Interviewer: What surface of the target does this antibody Fv cover?

Designer: The target is a ketosteroid isomerase-like protein from Pseudomonas. The heavy-chain loops cover neighboring surface loops and the strands beside them, while the light-chain loops reach the target's C-terminal end. Every structure and binding effect here is computed rather than measured, so read each as a prediction.

Interviewer: Here is the target: MKARQPLIALLLGSLLSLSAVADDATQENVALIQKAFDDWRAGQGGIFNLLAEDAIWVVAGNSPVSCTYRTRKAFMKDAVKPITDKLATPIVPTVRQIVAQGSHVVAHWDGEATAKDGSRYENSYSWHMQVENGRITRVTAFLDTWRLVELMN

And the starting design, numbered sequentially along each chain: VH: QVQLVQSGAEVKKPGSSVKVSCKASGYTFKYWLDSWVRQAPGQGLEYLGYILEYYNDINYNDKFKGRVTITADKSTSTAYMELSSLRSEDTAVYYCARLYQTPDGKPKLVWGQGTMVTVSS VL: DVVMTQSPLSLPVTLGQPASISCRSSQSLLGKFGKNYLYWFQQRPGQSPRRLIYKASTRDSGVPDRFSGSGSGTDFTLKISRVEAEDVGVYYCMQSEEDPYTFGQGTKLEIK

Here is the predicted structure of the unmutated complex.
Amino acid sequence: MKARQPLIALLLGSLLSLSAVADDATQENVALIQKAFDDWRAGQGGIFNLLAEDAIWVVAGNSPVSCTYRTRKAFMKDAVKPITDKLATPIVPTVRQIVAQGSHVVAHWDGEATAKDGSRYENSYSWHMQVENGRITRVTAFLDTWRLVELMN
Amino acid sequence: QVQLVQSGAEVKKPGSSVKVSCKASGYTFKYWLDSWVRQAPGQGLEYLGYILEYYNDINYNDKFKGRVTITADKSTSTAYMELSSLRSEDTAVYYCARLYQTPDGKPKLVWGQGTMVTVSS
Amino acid sequence: DVVMTQSPLSLPVTLGQPASISCRSSQSLLGKFGKNYLYWFQQRPGQSPRRLIYKASTRDSGVPDRFSGSGSGTDFTLKISRVEAEDVGVYYCMQSEEDPYTFGQGTKLEIK
């Protein structure tokens, strides 16, 4: 019966309003992360500048390169620098997908580089990031640790 | 497809300096590592150093530290090796080698043709 | 510095026969995760060097499969399964485990 359609439309309108309010902060976090990857790909800076000073970075798994880094400084010194010391080019990211819920943002991305030994480095990553006040406070990184172990030799 | 062209042969007196250039022609690439190697007449290969300008990663063989300077100019795809306080034992062919990545992600290592530097009085 | 010692220094070979070149380092070239920082280069007469092998056993792009590298730690071997006329030249091993990178003395391959 046609008289029942207004009630259905009203319920749908209310659900859409709740979704729009919930999405504003989430969309700001997604835009922040997407811009950081875009800048990285363009050679204009590093996503690591978004790390809080006390950020925790976990490389998941049980591989020889899997561990927890406490602080941005420790992560840059003990994880990032040893990796870049093996590279003849920066890692160039290609974002496949960013999904988010609230302050939690997941970026699925592919990376490629040339190592100093002349071999190709390529990997696929899933970074699970906690974003607070425009800063990344925690990352759990999933990647092919076999490929990273081969690079680090 | 990509060629490295080095500057021409040089004859130098002891105590002077020489600066050898190494320029890429063909495809222009954004990031590359340039290495320098020399070969005295009838002798083997000897490593001088490398530059990777993007990371400010410059490495010299300590035997030549203080006499060798390696630089790069990204706008011209050119690297330079300068050797100062030349001696007769610096007489050699100087080679550049360049590691870069093609647009499809393939690593490539190419060599320049060599530059003969003769140091004589 | 890491000393790289090649043997033999002169290698006359009959066309179509195998050749083998030894390289020994004064310290281990084995990385933490099981790959070796060892390279093989070929220099044909009057030409620039060409990389053949990296990580001790991985052939570079465009290198024929008659070239193979093996070994680990301090002892390495380059083999040519069937020597061809274009294989004439000098072969060098090189290490990149420790600065400065160093080459062996070279092995001159000649056709008998």

Each step alters the template, the best design so far. Do heavy-chain Q101->Y and light-chain Y37->R reduce affinity?

Designer: Yes, they sharply reduce predicted affinity, so the template stays. Q101 hydrogen-bonds to target T114, while Y37 bonds to target K86 and rests against N153. The variant has no reliable placement. Arginine may repel the target's lysine, but the swaps cannot be separated.

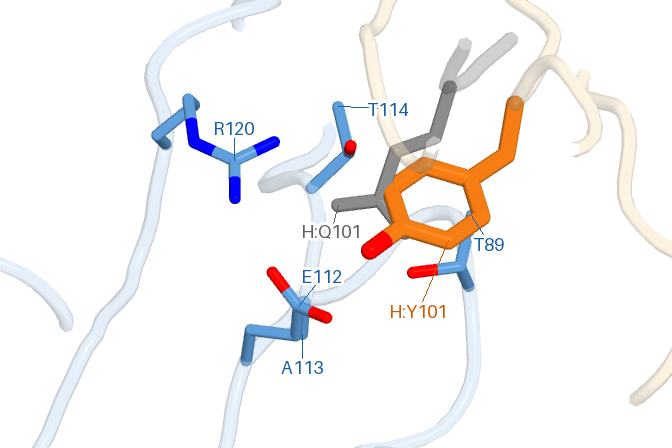
Heavy-chain Q101->Y, with the old side chain gray, the new one orange, and target residues including A113 and T114 blue. Dashes in these pictures mark polar contacts in a single prediction; some don't hold up in repeat predictions, and the text doesn't count them.

Interviewer: What do light-chain K32->R and F33->R do to affinity?

Designer: They lower it greatly in the prediction. Both original residues make backbone hydrogen bonds with target N153, and F33 lies against target P64, V65, V149 and M152. No clear bound arrangement emerges afterward. That greasy patch plausibly suits a ring better than a charge.

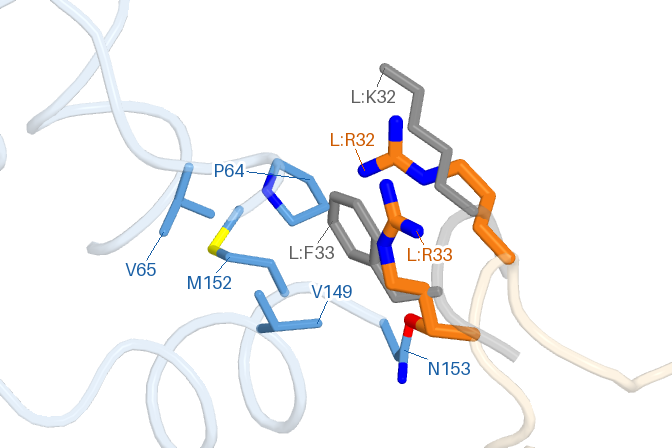
Light-chain K32->R and F33->R near target P64, V65, V149, M152 and N153.

Interviewer: Is the light-chain G34->E variant a poorer binder than the template?

Designer: Yes, it is predicted to be far poorer. G34 only grazes target N153, yet with glutamate the docking becomes uncertain. The loop may need glycine's small size or backbone freedom.

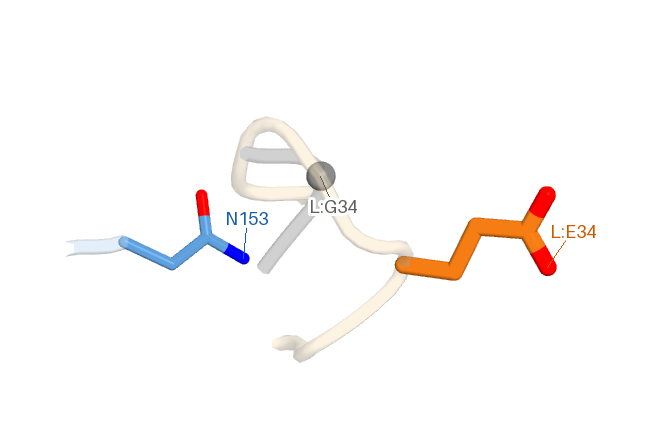
Light-chain G34->E beside target N153.

Interviewer: Do heavy-chain Y100->N and G105->Y reduce affinity?

Designer: Yes, computed affinity falls steeply. Y100 just brushes target T114, and the G105 backbone hydrogen-bonds to target R120. The new contacts cannot be read reliably. A bulky ring might distort the loop, though either swap could be responsible.

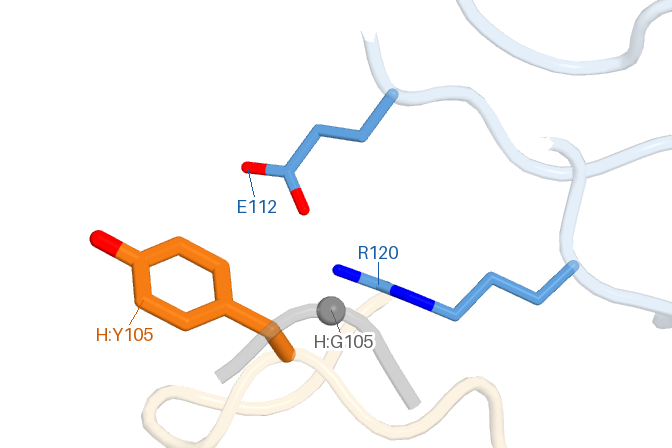
Heavy-chain G105->Y near target E112 and R120.

Interviewer: What happens to affinity with heavy-chain P107->A and light-chain G31->A?

Designer: It is predicted to drop a long way. P107 nestles against target T114, G118, S119 and R120, while G31 hardly reaches target N153. The variant finds no convincing fit. Losing proline's packing and rigidity is one possible cause, and losing glycine's flexibility another.

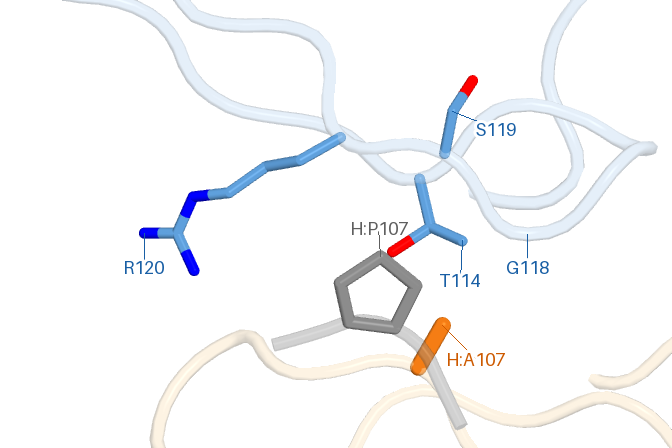
Heavy-chain P107->A against target T114, G118, S119 and R120.

Interviewer: Do heavy-chain E53->N and light-chain F33->Y make a poorer binder?

Designer: No, a better one by prediction, and both enter the template. Position 53 has no lasting target contact either way. Y33 keeps the packing on target P64, V149, M152 and N153, though not V65. Elsewhere, heavy-chain L52 gains contact with target K116, and light-chain Y37 bonds to the target's N153 backbone. Neither swap can take sole credit.

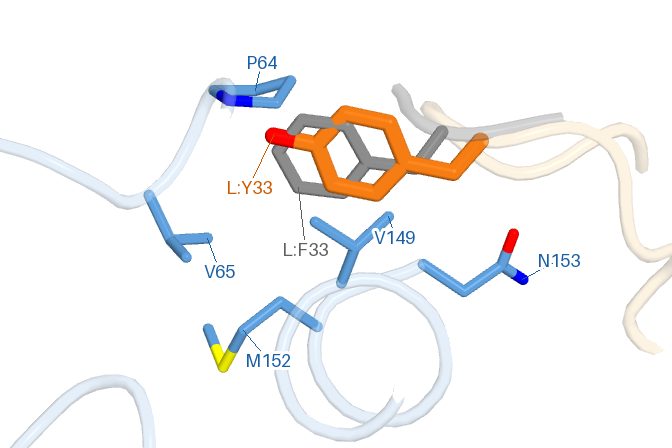
Light-chain F33->Y among target P64, V65, V149, M152 and N153.

Interviewer: Does heavy-chain L99->Q reduce affinity?

Designer: Yes, modeled affinity is much reduced. L99 sits against target A88, T114, K116 and G118, and glutamine leaves no dependable complex. A polar amide is probably costly to bury where leucine fits.

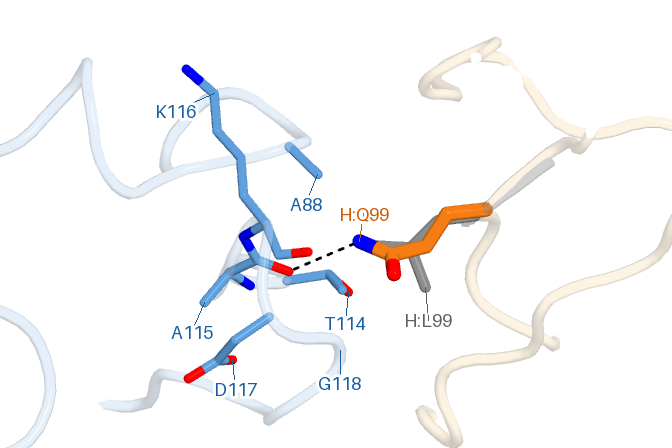
Heavy-chain L99->Q near target A88, T114, K116 and G118.

Interviewer: What do heavy-chain P107->N and light-chain Y54->N do?

Designer: They lower expected affinity severely. Both original rings lean on target G118 and S119, and without them the binder's position is unresolved. This stretch seems to favor ring packing, although P107 again changes alongside another residue.

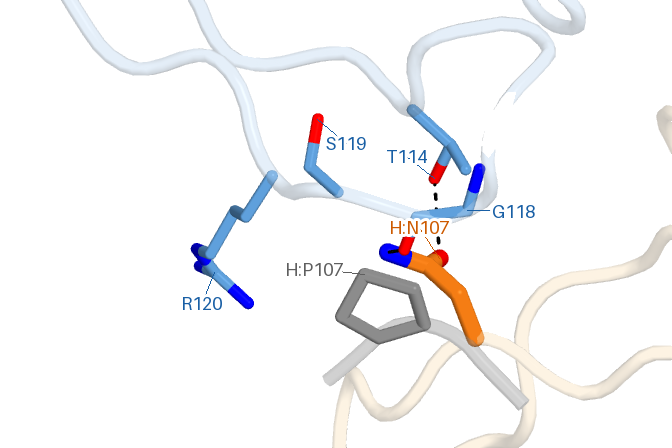
Heavy-chain P107->N beside target T114, G118, S119 and R120.

Interviewer: Is the variant with heavy-chain Y31->L and light-chain K55->R a poorer binder?

Designer: Yes, much poorer in the prediction. Y31 covers target T89, P90 and V92, and K55 touches target D117. Leucine may be a poor substitute for a flat ring against proline, but with no trustworthy structure for the pair, the cause stays open.

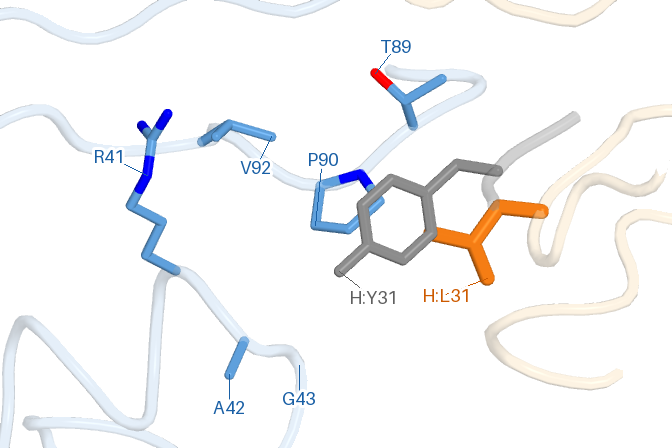
Heavy-chain Y31->L near target T89, P90 and V92.

Interviewer: Does heavy-chain L52->V reduce affinity?

Designer: No, it raises predicted affinity and joins the template. Valine keeps the contact with target A88 and gives up K116. Light-chain K35 gains a salt bridge to target D117 and a hydrogen bond to the E150 backbone. At target N153, light-chain K32 changes its bonding and light-chain Y37 loses a bond. The shorter side chain may let the whole Fv settle differently.

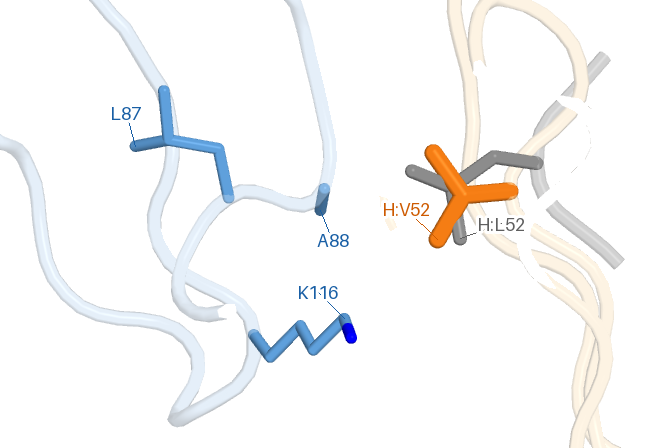
Heavy-chain L52->V beside target L87, A88 and K116.

Interviewer: What do heavy-chain T102->S and K106->T do to affinity?

Designer: They raise it in the prediction, so both carry forward. Position 102 makes no steady target contact before or after, and T106 only begins to skim target R120. The contacts do not explain this gain.

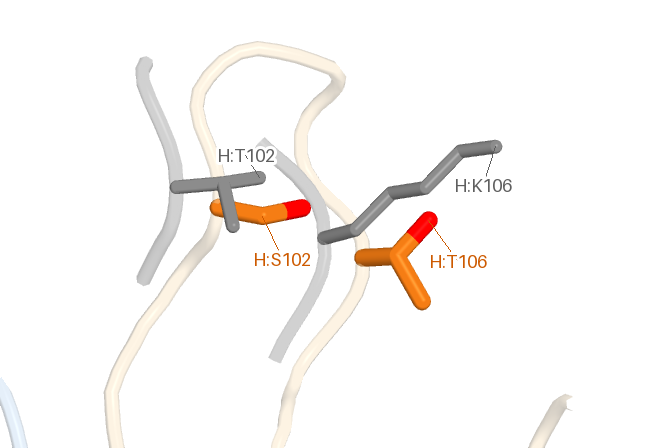
Heavy-chain T102->S and K106->T, with no target residue close enough to draw.

Interviewer: Do heavy-chain Y31->S and Y100->N give a poorer binder than this template?

Designer: Yes, it is expected to be poorer. S31 still touches target T89 but loses P90, while position 100 still just brushes target T114. Heavy-chain Q101 also loses a hydrogen bond to the target's A113 backbone. Uncovering the proline may contribute.

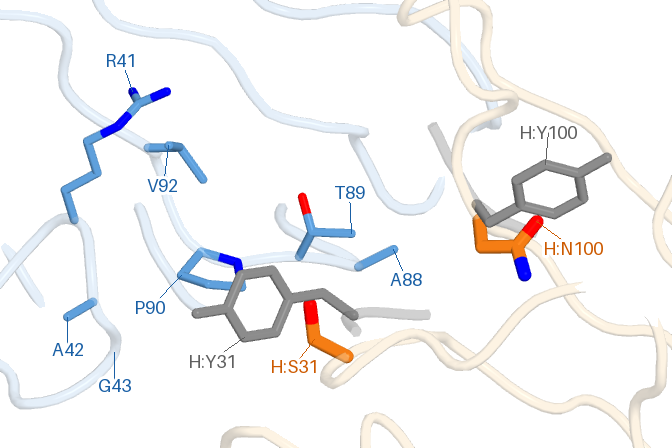
Heavy-chain Y31->S and Y100->N with target A88, T89 and P90.

Interviewer: Do heavy-chain V52->M and Y55->V reduce affinity?

Designer: Yes, the predicted loss is large. Methionine meets target A88 as valine does, but V55 loses the tyrosine's hold on target T84 and P90. That points toward the missing ring, although methionine's bulk could also matter.

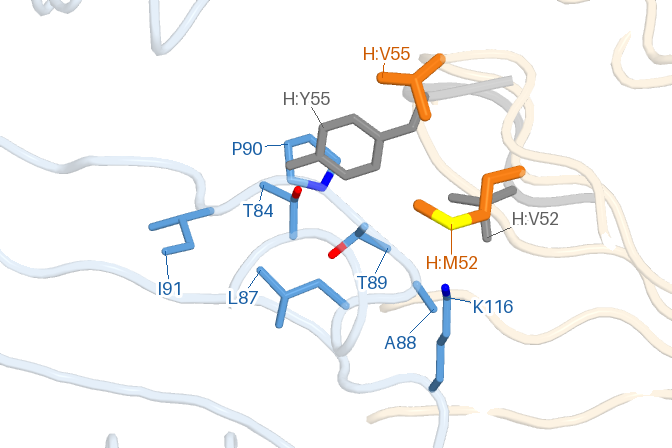
Heavy-chain V52->M and Y55->V near target T84, A88 and P90.

Interviewer: How does affinity respond to heavy-chain D57->L and light-chain Y54->R?

Designer: Computed affinity falls sharply. D57 forms a salt bridge with target K116 despite sitting near the like-charged target D85, and Y54 lies over target G118 and S119. The variant cannot be placed with confidence. Leucine would remove the repulsion but also the bridge, and arginine's share of the loss is unknown.

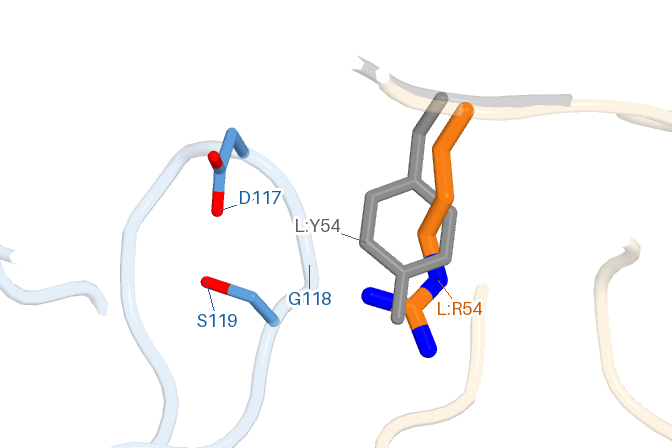
Light-chain Y54->R beside target D117, G118 and S119.

Interviewer: Is the variant with heavy-chain W32->L and Y100->L a poorer binder?

Designer: Yes, it is modeled as poorer. L32 packs against target T89 and T114, whereas tryptophan only grazes target A88 and T89, and position 100 loses its faint contact. Some contacts appear elsewhere, but heavy-chain Y31 leaves target T89 and P90, and heavy-chain K30 loses its bond to target A42. Tryptophan may support its loop's shape.

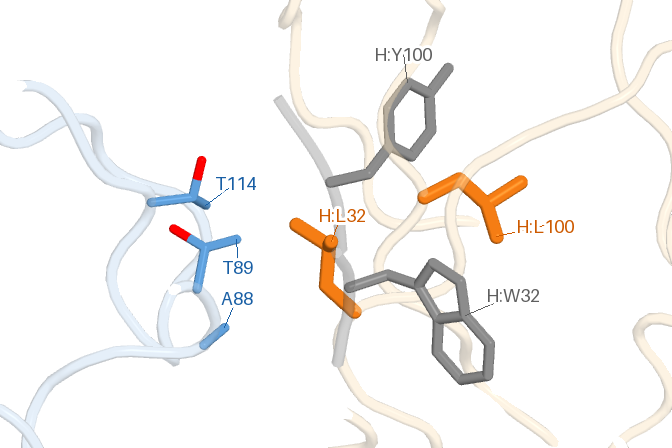
Heavy-chain W32->L and Y100->L near target A88, T89 and T114.

Interviewer: Do heavy-chain V52->N and light-chain Y37->S reduce affinity?

Designer: Yes, they reduce predicted affinity. N52 trades packing on target A88 for hydrogen bonds to the L87 and A88 backbone. S37 loses the tyrosine's bonds to target K86 and N153, and light-chain K35 loses its bond to target E150. The new bonds apparently do not repay those losses.

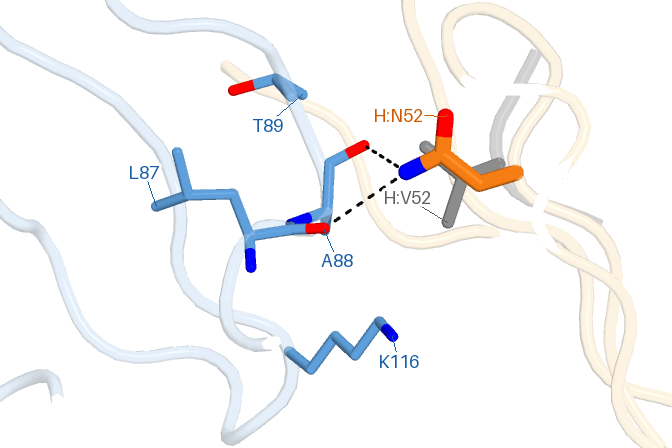
Heavy-chain V52->N beside target L87, A88, T89 and K116.

Interviewer: Which design comes out best overall?

Designer: The template carrying heavy-chain L52->V, E53->N, T102->S and K106->T, plus light-chain F33->Y. It is predicted to bind far better than the start, with a confidently modeled interface.

Its sequence is: VH: QVQLVQSGAEVKKPGSSVKVSCKASGYTFKYWLDSWVRQAPGQGLEYLGYIVNYYNDINYNDKFKGRVTITADKSTSTAYMELSSLRSEDTAVYYCARLYQSPDGTPKLVWGQGTMVTVSS VL: DVVMTQSPLSLPVTLGQPASISCRSSQSLLGKYGKNYLYWFQQRPGQSPRRLIYKASTRDSGVPDRFSGSGSGTDFTLKISRVEAEDVGVYYCMQSEEDPYTFGQGTKLEIK

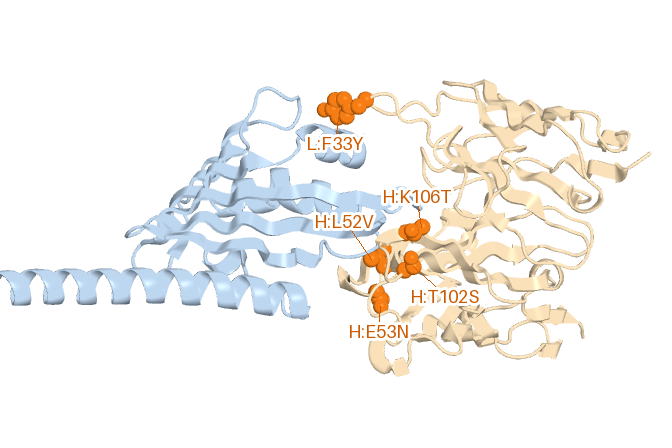
The final complex, with the target pale blue, the binder pale orange, and side chains that differ from the start as orange spheres.

Interviewer: So what does this target want from a binder?

Designer: On the heavy-chain side, the predictions favor aromatic rings at 31, 54 and 55 around target P90, and compact valine at 52 against target A88. They favor leucine at 99 and proline at 107 along the target stretch from T114 to R120, with the binder's Y50 and D57 as polar partners for target K116.

On the light-chain side, they favor an aromatic at 33 against target P64 and V149, then glycine at 34, lysine at 35 and tyrosine at 37 around target N153. The binder's K35 also pairs with target D117, and its Y54 covers target G118 and S119.

They disfavor glutamine at heavy-chain 99 and glutamate at light-chain 34. Replacing the contacting rings with small or charged side chains also fares poorly, though that evidence comes from paired swaps. The predicted gains come from modest changes that leave those anchors in place.